User: The target is a sensor histidine kinase from Actinomycetes.

Target sequence: ELDHAAAEAGRLIDDLREVAWRIYPSVLDEQGLAAALRGLSAHTVVPLQLDIDLDHEPPPEVAAATYFVVAESVTNAAKHSGAEQVSITVRTTPGTITATVHDNGRGGADPGGAGLTGLRWRVAALDGTLDVHSPTGGPTVLTAELPCAS

Starting binder: NRERERREAEENMRILRRIFRAASKYLDEDDPEERELYDEIEEMLSKPDLTAFERMMLIFKLIMFVDRVFENR

In silico complex, binder last:
Amino acid sequence: ELDHAAAEAGRLIDDLREVAWRIYPSVLDEQGLAAALRGLSAHTVVPLQLDIDLDHEPPPEVAAATYFVVAESVTNAAKHSGAEQVSITVRTTPGTITATVHDNGRGGADPGGAGLTGLRWRVAALDGTLDVHSPTGGPTVLTAELPCAS
Amino acid sequence: NRERERREAEENMRILRRIFRAASKYLDEDDPEERELYDEIEEMLSKPDLTAFERMMLIFKLIMFVDRVFENR
Repeated sequence: ELDHAAAEAGRLIDDLREVAWRIYPSVLDEQGLAAALRGLSAHTVVPLQLDIDLDHEPPPEVAAATYFVVAESVTNAAKHSGAEQVSITVRTTPGTITATVHDNGRGGADPGGAGLTGLRWRVAALDGTLDVHSPTGGPTVLTAELPCAS
Repeated sequence: NRERERREAEENMRILRRIFRAASKYLDEDDPEERELYDEIEEMLSKPDLTAFERMMLIFKLIMFVDRVFENR
């Protein structure tokens, strides 16, 4: 019963993430990356501070990975009721897009956990890197860097 | 391709409704956070024409809802 409930929750979450991944290209077709990121503020309970500086719209798969990293990090921060705010920086530099998500919650995120493993795989598939620093007591800082050929 | 896109969107919404029903069995109606998430999700699912962005927001609300209702069990 308890074991079945925990396994059921995991399956439901995996299904939700798969649907999200299928939909991300359509979200970006509707709004572009910067607008999609700004839209997260209207739909989260944790205040977001956004600093978005994109010289150009990145390629679709890079934009999707960037949005996914940010959105999942915001969702994770919202689940830790102790976070007072989330600071997000997304910037392009020549050949690269970098997203940094900082929450002031209580930390302790598992670098090998299922959610972060999926992020690492998707970022790595685009030759990017994902760095997570989440000591017990906080803060959690996640940095994704993706090659962004124009 | 329009028919395929419409069919895929309908399938995705069917999956989301199924997940909502499964998770709703564990709802604690006395927990105001669970209740608020439930109400927001129910309202969004009642709309006939969600944009892709709205469907994405629905998915994130569902993730939060599933995590919440199953964690206390």

Expert: All structures and binding outcomes here are computed predictions, not measurements.

User: The first step is N12Q/I63K. Binder N12, in helix 1, touches target V19, and I63, in helix 3, touches target L16. Does this compromise binding relative to the starting design?

Expert: No, it is predicted to match it, so the start remains the running best. Q12 adds target I23. K63 trades target L16 for I13 and forms a salt bridge with E72, but sits near the positive R17, which may offset the gain.

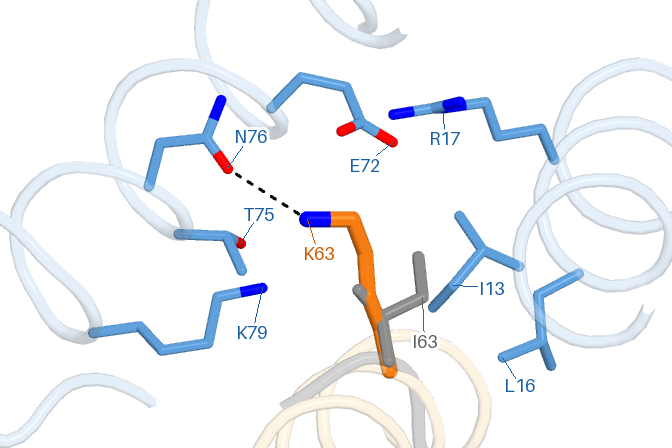
I63K beside target I13, L16, R17 and E72, with the old side chain gray, the new one orange and target residues blue. Only one of the repeated predictions is pictured each time, with dashes for its possible hydrogen bonds; the text follows the consensus of the predictions, so the two can differ.

User: Next is I19W/F70M. I19, in helix 1, rests on target L12, D15 and L16, and F70, in helix 3, on target A5, E8, A9 and L12. I'm deciding whether to order it. Does it bind better or worse?

Expert: Far worse, by prediction. The variant finds no reliable placement, so its contacts are unknown. Tryptophan may be too bulky, or methionine a poor substitute for a flat ring.

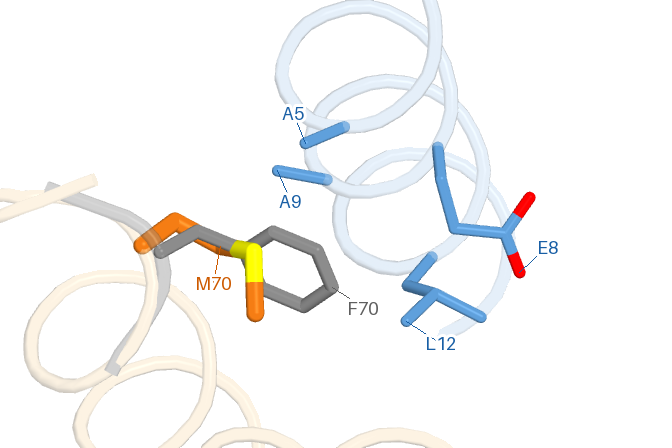
F70M laid onto the earlier design's pose, with target A5, E8, A9 and L12.

User: In helix 1, N12 meets target V19 and A22 meets target L12. Is complex formation favoured or disfavoured by N12Q/A22R?

Expert: Neither; it is predicted to be essentially unaffected. Q12 again reaches target I23. R22 keeps target L12 and pairs with E8, but approaches R11, so attraction and repulsion may cancel.

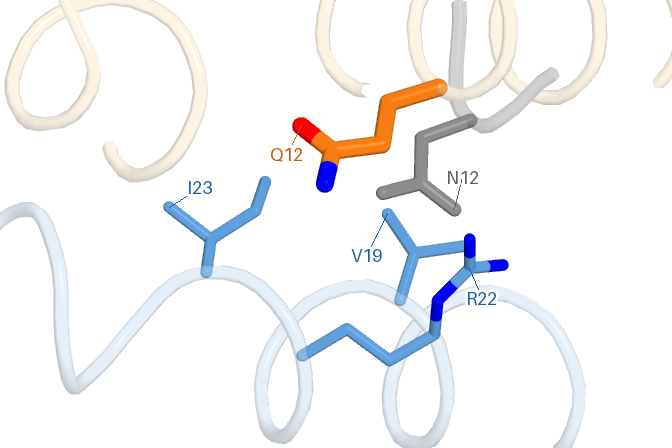
N12Q with target V19, R22 and I23.

User: In helix 3, M56 covers target A20, I23, Y24 and V27, while E71 has no lasting contact. Would M56V/E71A bind better or worse than the running best?

Expert: About the same, in the predictions. V56 keeps only target I23 and Y24, A71 stays off the target, and binder F53 loses target E30 and Q31. Methionine's long reach seems dispensable.

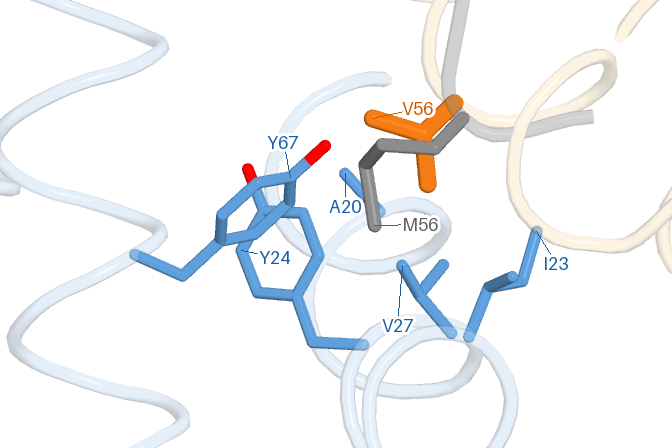
M56V with target A20, I23, Y24 and V27.

User: I19 lies against target L12, D15 and L16, and the terminal R73 grazes target L2. Should I expect I19L/R73K to boost binding?

Expert: No, expect no real change. L19 keeps target D15 and L16 but drops L12, K73 brushes target L2 and A5, and binder M64 gains target T75. Both replacements preserve the side chain's character, which probably explains the tolerance.

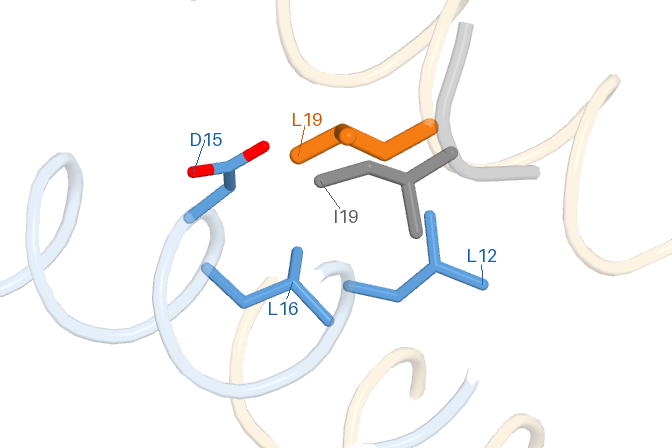
I19L with target L12, D15 and L16.

User: In helix 3, F53 touches target Q31, G39 and H43, with a backbone hydrogen bond to E30. L62 touches target L16. Does F53M/L62F make the binder stickier?

Expert: No, it is predicted to be less sticky. M53 contacts only target Q31 and A36. F62 keeps target L16, but binder V66 loses target L12. The larger ring may disturb the packing nearby, though either replacement could be responsible.

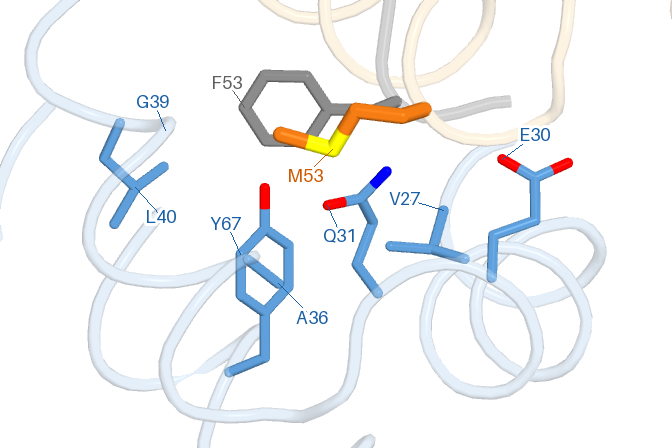
F53M with target E30, Q31, A36 and G39.

User: Now F53K/I63K, with F53 still at target E30, Q31, G39 and H43, and I63 on target L16. Does this compromise binding?

Expert: No, it's a predicted improvement, and becomes the running best. K53 touches only target Q31. K63 lies along target I13, L16 and T75, hydrogen bonds to T75 and forms a salt bridge with E72. Binder A52 loses target S26 and E30, while I59 gains target Y24. Lysine plausibly suits position 63 because its carbon chain covers hydrophobic surface and its tip reaches an acid. Yet I63K gives no gain alongside N12Q, so it cannot take the credit alone.

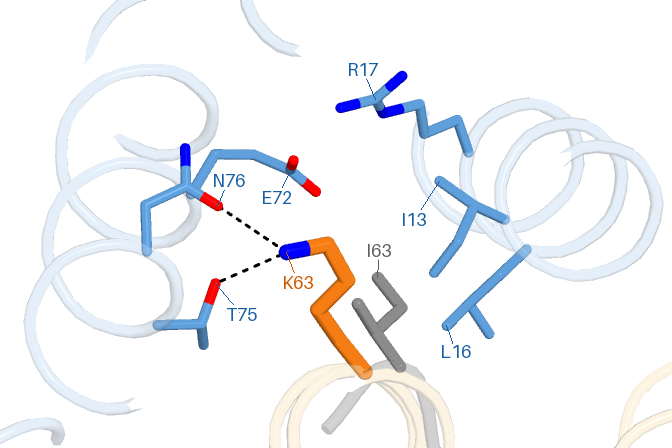
I63K with target I13, L16, E72 and T75.

User: From that design, consider K63R/D67W. K63 holds target I13, L16, E72 and T75, and D67, a helical turn along, touches target K79. Before I order it, does it bind better or worse?

Expert: Worse; predicted binding drops sharply. R63 keeps target L16 and the E72 bridge, but loses I13 and T75 and comes near R17. W67 lies on target A78 and K79, and binder F60 and M64 both leave target T75. The bulkier pair may fit this patch poorly.

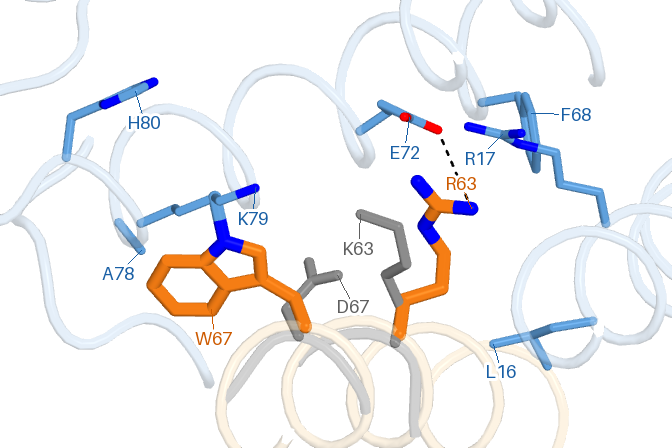
K63R/D67W with target L16, R17, E72, A78 and K79.

User: A22 touches target L12, and I59, in helix 3, nestles against target L16, A20, I23 and Y24. Is complex formation favoured or disfavoured by A22R/I59V?

Expert: Strongly disfavoured, in the predictions. R22 again sits by target E8, R11 and L12, while V59 only skims target L16, V19, A20 and I23. Since A22R is tolerated earlier, the likelier cause is valine, one carbon shorter, underfilling this hydrophobic patch.

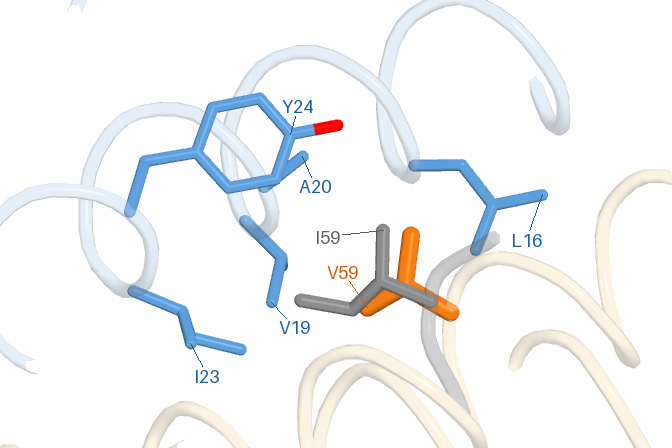
I59V with target L16, V19, A20, I23 and Y24.

User: In the running best, N12 touches target V19 and I23 and hydrogen bonds to target R22. K53 touches target Q31. Would N12V/K53S bind better or worse?

Expert: Worse than the running best, as modelled. V12 retains only target V19, and binder L16 loses that same residue. S53 hydrogen bonds to target E30 and Q31, and binder E11 pairs with target R22, but these additions don't rescue it. Weaker packing along helix 1 may be the cost, though neither replacement is isolated.

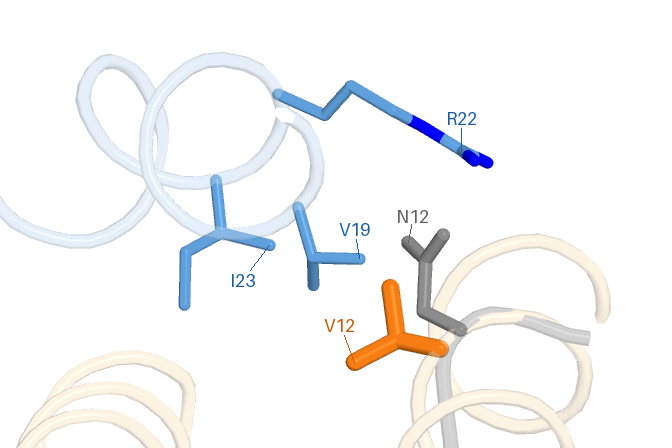
N12V with target V19, R22 and I23.

User: What about I59V/D67Q? I59 sits on target L16, A20, I23 and Y24, and D67 on target K79. Should I expect a boost?

Expert: No, expect a steep decline. V59 again makes only glancing contact, Q67 stays on target K79, and binder F60 loses target V74 and T75. Two large predicted losses with different partners point toward I59V.

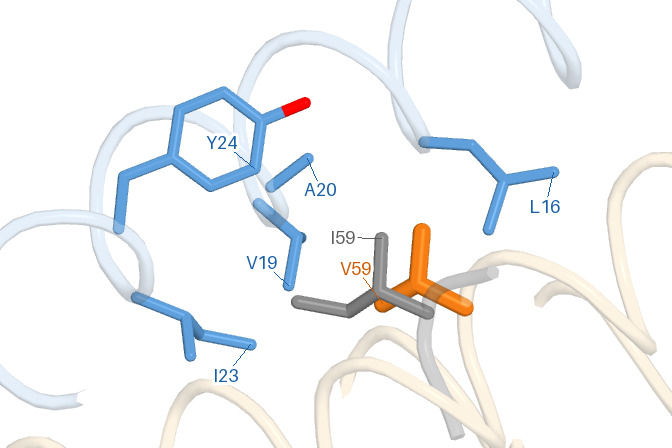
I59V with target L16, V19, A20, I23 and Y24.

User: M57, in helix 3, touches target H43, and K63 engages target I13, L16, E72 and T75. Does M57E/K63I make the binder stickier?

Expert: No, far less sticky, according to the prediction. E57 still touches target H43. I63 keeps target I13 and L16 but cannot form the bonds to E72 and T75. Losing them probably matters, and an acid at 57 may add to the penalty.

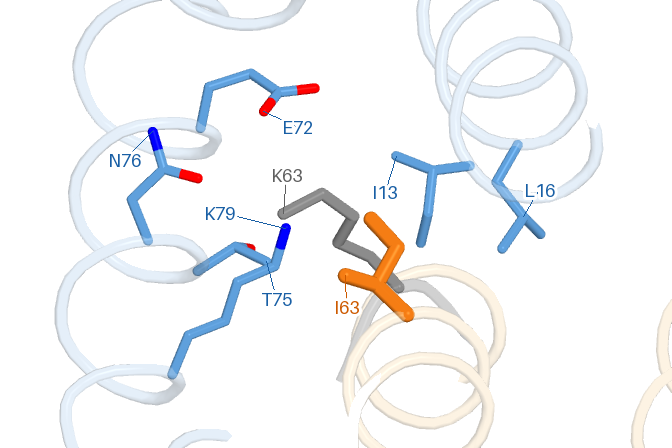
K63I with target I13, L16, E72 and T75.

User: Next is A22R/M56V/D67T. A22 touches target L12, M56 now spans target Y24, V27, L28, A36 and Y67, and D67 touches target K79. Does this compromise binding?

Expert: No, predicted binding matches the running best, which stays. R22 has the same mixed charges around it, V56 contacts target Y24, V27 and H43, and T67 keeps target K79. Position 67 apparently needs no negative charge. Binder F60 loses target V74 and T75 here too, so that loss alone is unlikely to explain the I59V results.

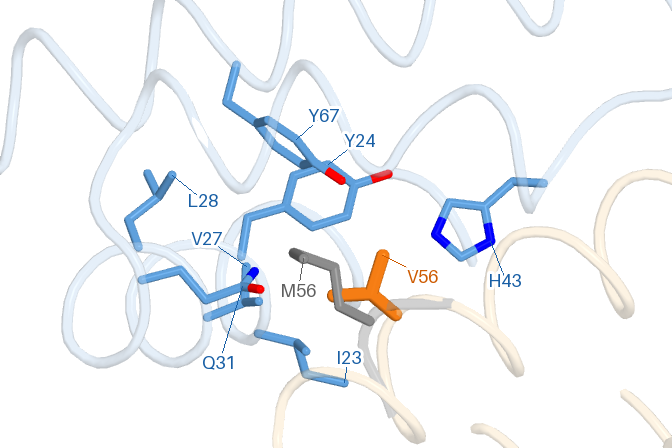
M56V with target Y24, V27, L28, H43 and Y67.

User: L62 rests on target L16, and R73 brushes target L2 and A5. If I order L62A/R73K, does it bind better or worse?

Expert: Worse; binding is predicted to drop. A62 still touches target L16, K73 grazes only target L2, and binder K63 adds packing against target E72. R73K is tolerated earlier, so I suspect alanine covers too little of target L16.

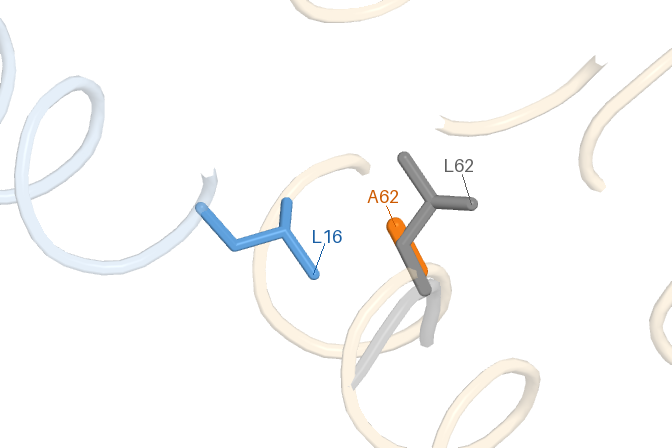
L62A with target L16.

User: N12 contacts target V19, R22 and I23, and I19 contacts target L12, D15 and L16. Is complex formation favoured or disfavoured by N12A/I19L?

Expert: Disfavoured, by prediction. L19 keeps all of isoleucine's partners, whereas A12 hardly reaches target V19 and I23 and has no hydrogen bond to R22. Together with the N12V result, this suggests position 12 prefers a longer, polar side chain.

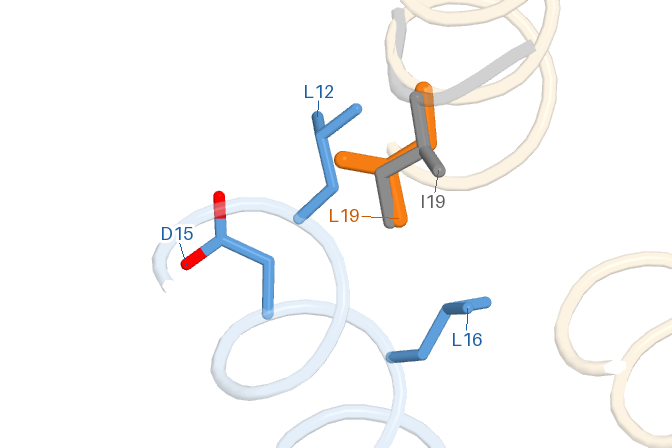
I19L with target L12, D15 and L16.

User: Binder L16, in helix 1, touches target V19. M56 lies on target Y24, V27, L28, A36 and Y67, and E71 grazes target K79. Would L16Y/M56E/E71K bind better or worse?

Expert: Far worse than the running best, in the predictions, with no dependable binding arrangement to inspect. Glutamate would put a charge on a largely hydrophobic patch, and tyrosine may crowd target V19, but the replacements can't be separated.

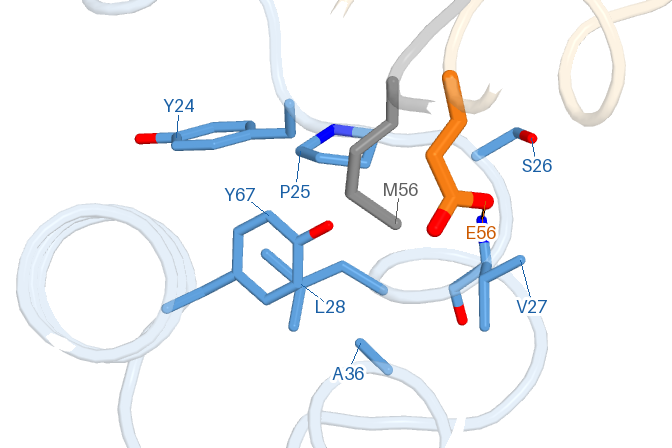
M56E with target Y24, V27, L28, A36 and Y67.

User: N12 meets target V19, R22 and I23, M56 covers the patch around target Y24 and V27, and M57 touches target H43. Should I expect N12Q/M56V/M57K to boost binding?

Expert: Yes, a boost is predicted, and this becomes the running best. Q12 touches target V19 and I23, V56 target Y24 and V27, and K57 target H43. Binder A52, R55 and V66 gain target S26, I23 and L12 respectively, while I59 loses target L16 and Y24, and F60 loses target A71. The contacts don't clearly explain the gain. N12Q and M56V each appear in neutral steps, which hints at M57K or at the combination.

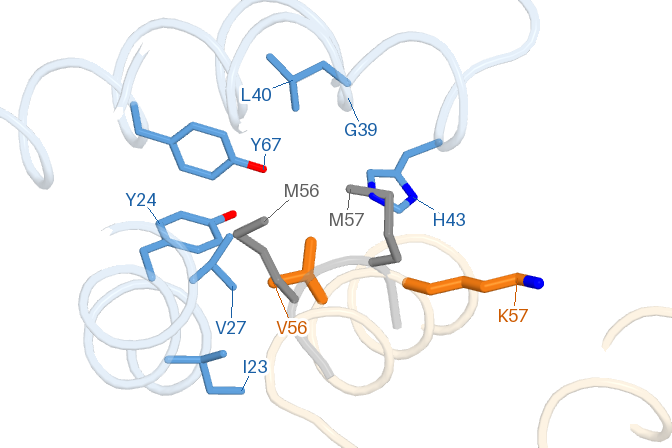
M56V/M57K with target Y24, V27, L40 and H43.

User: Which design is best overall?

Expert: That last one, carrying N12Q/F53K/M56V/M57K/I63K. It has a confidently modelled interface and is predicted to bind far better than the start.

Final binder: NRERERREAEEQMRILRRIFRAASKYLDEDDPEERELYDEIEEMLSKPDLTAKERVKLIFKLKMFVDRVFENR

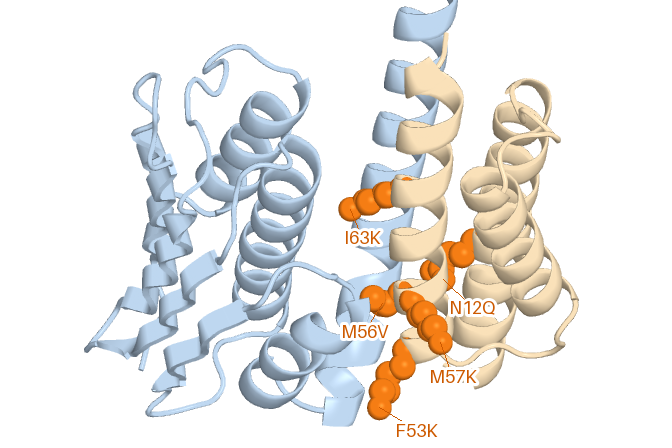
The whole final complex, target pale blue and binder pale orange, with side chains that differ from the start as orange spheres.

User: What does this target want from a binder?

Expert: The predictions favour hydrophobic side chains from helices 1 and 3 covering target L12, L16, V19, A20 and I23. On the binder, that means isoleucine at 59, leucine at 62, isoleucine or leucine at 19, and methionine or valine at 56. Binder L16, F60, V66 and F70 complete the packing, though their individual importance is untested.

Around that core, they favour lysine at 63, reaching target E72, and asparagine or glutamine at 12, beside target V19 and I23. Lysines at 53 and 57, by target Q31 and H43, belong to improved combinations. Positions 22 and 73 seem tolerant, and 67 accepts threonine.

Above all, they argue against shortening I59, and also against alanine at 12 or 62 and valine at 12. With less certainty about individual blame, avoid larger aromatics at 16, 19, 62 and 67, acids at 56 and 57, and giving up K63 or F70.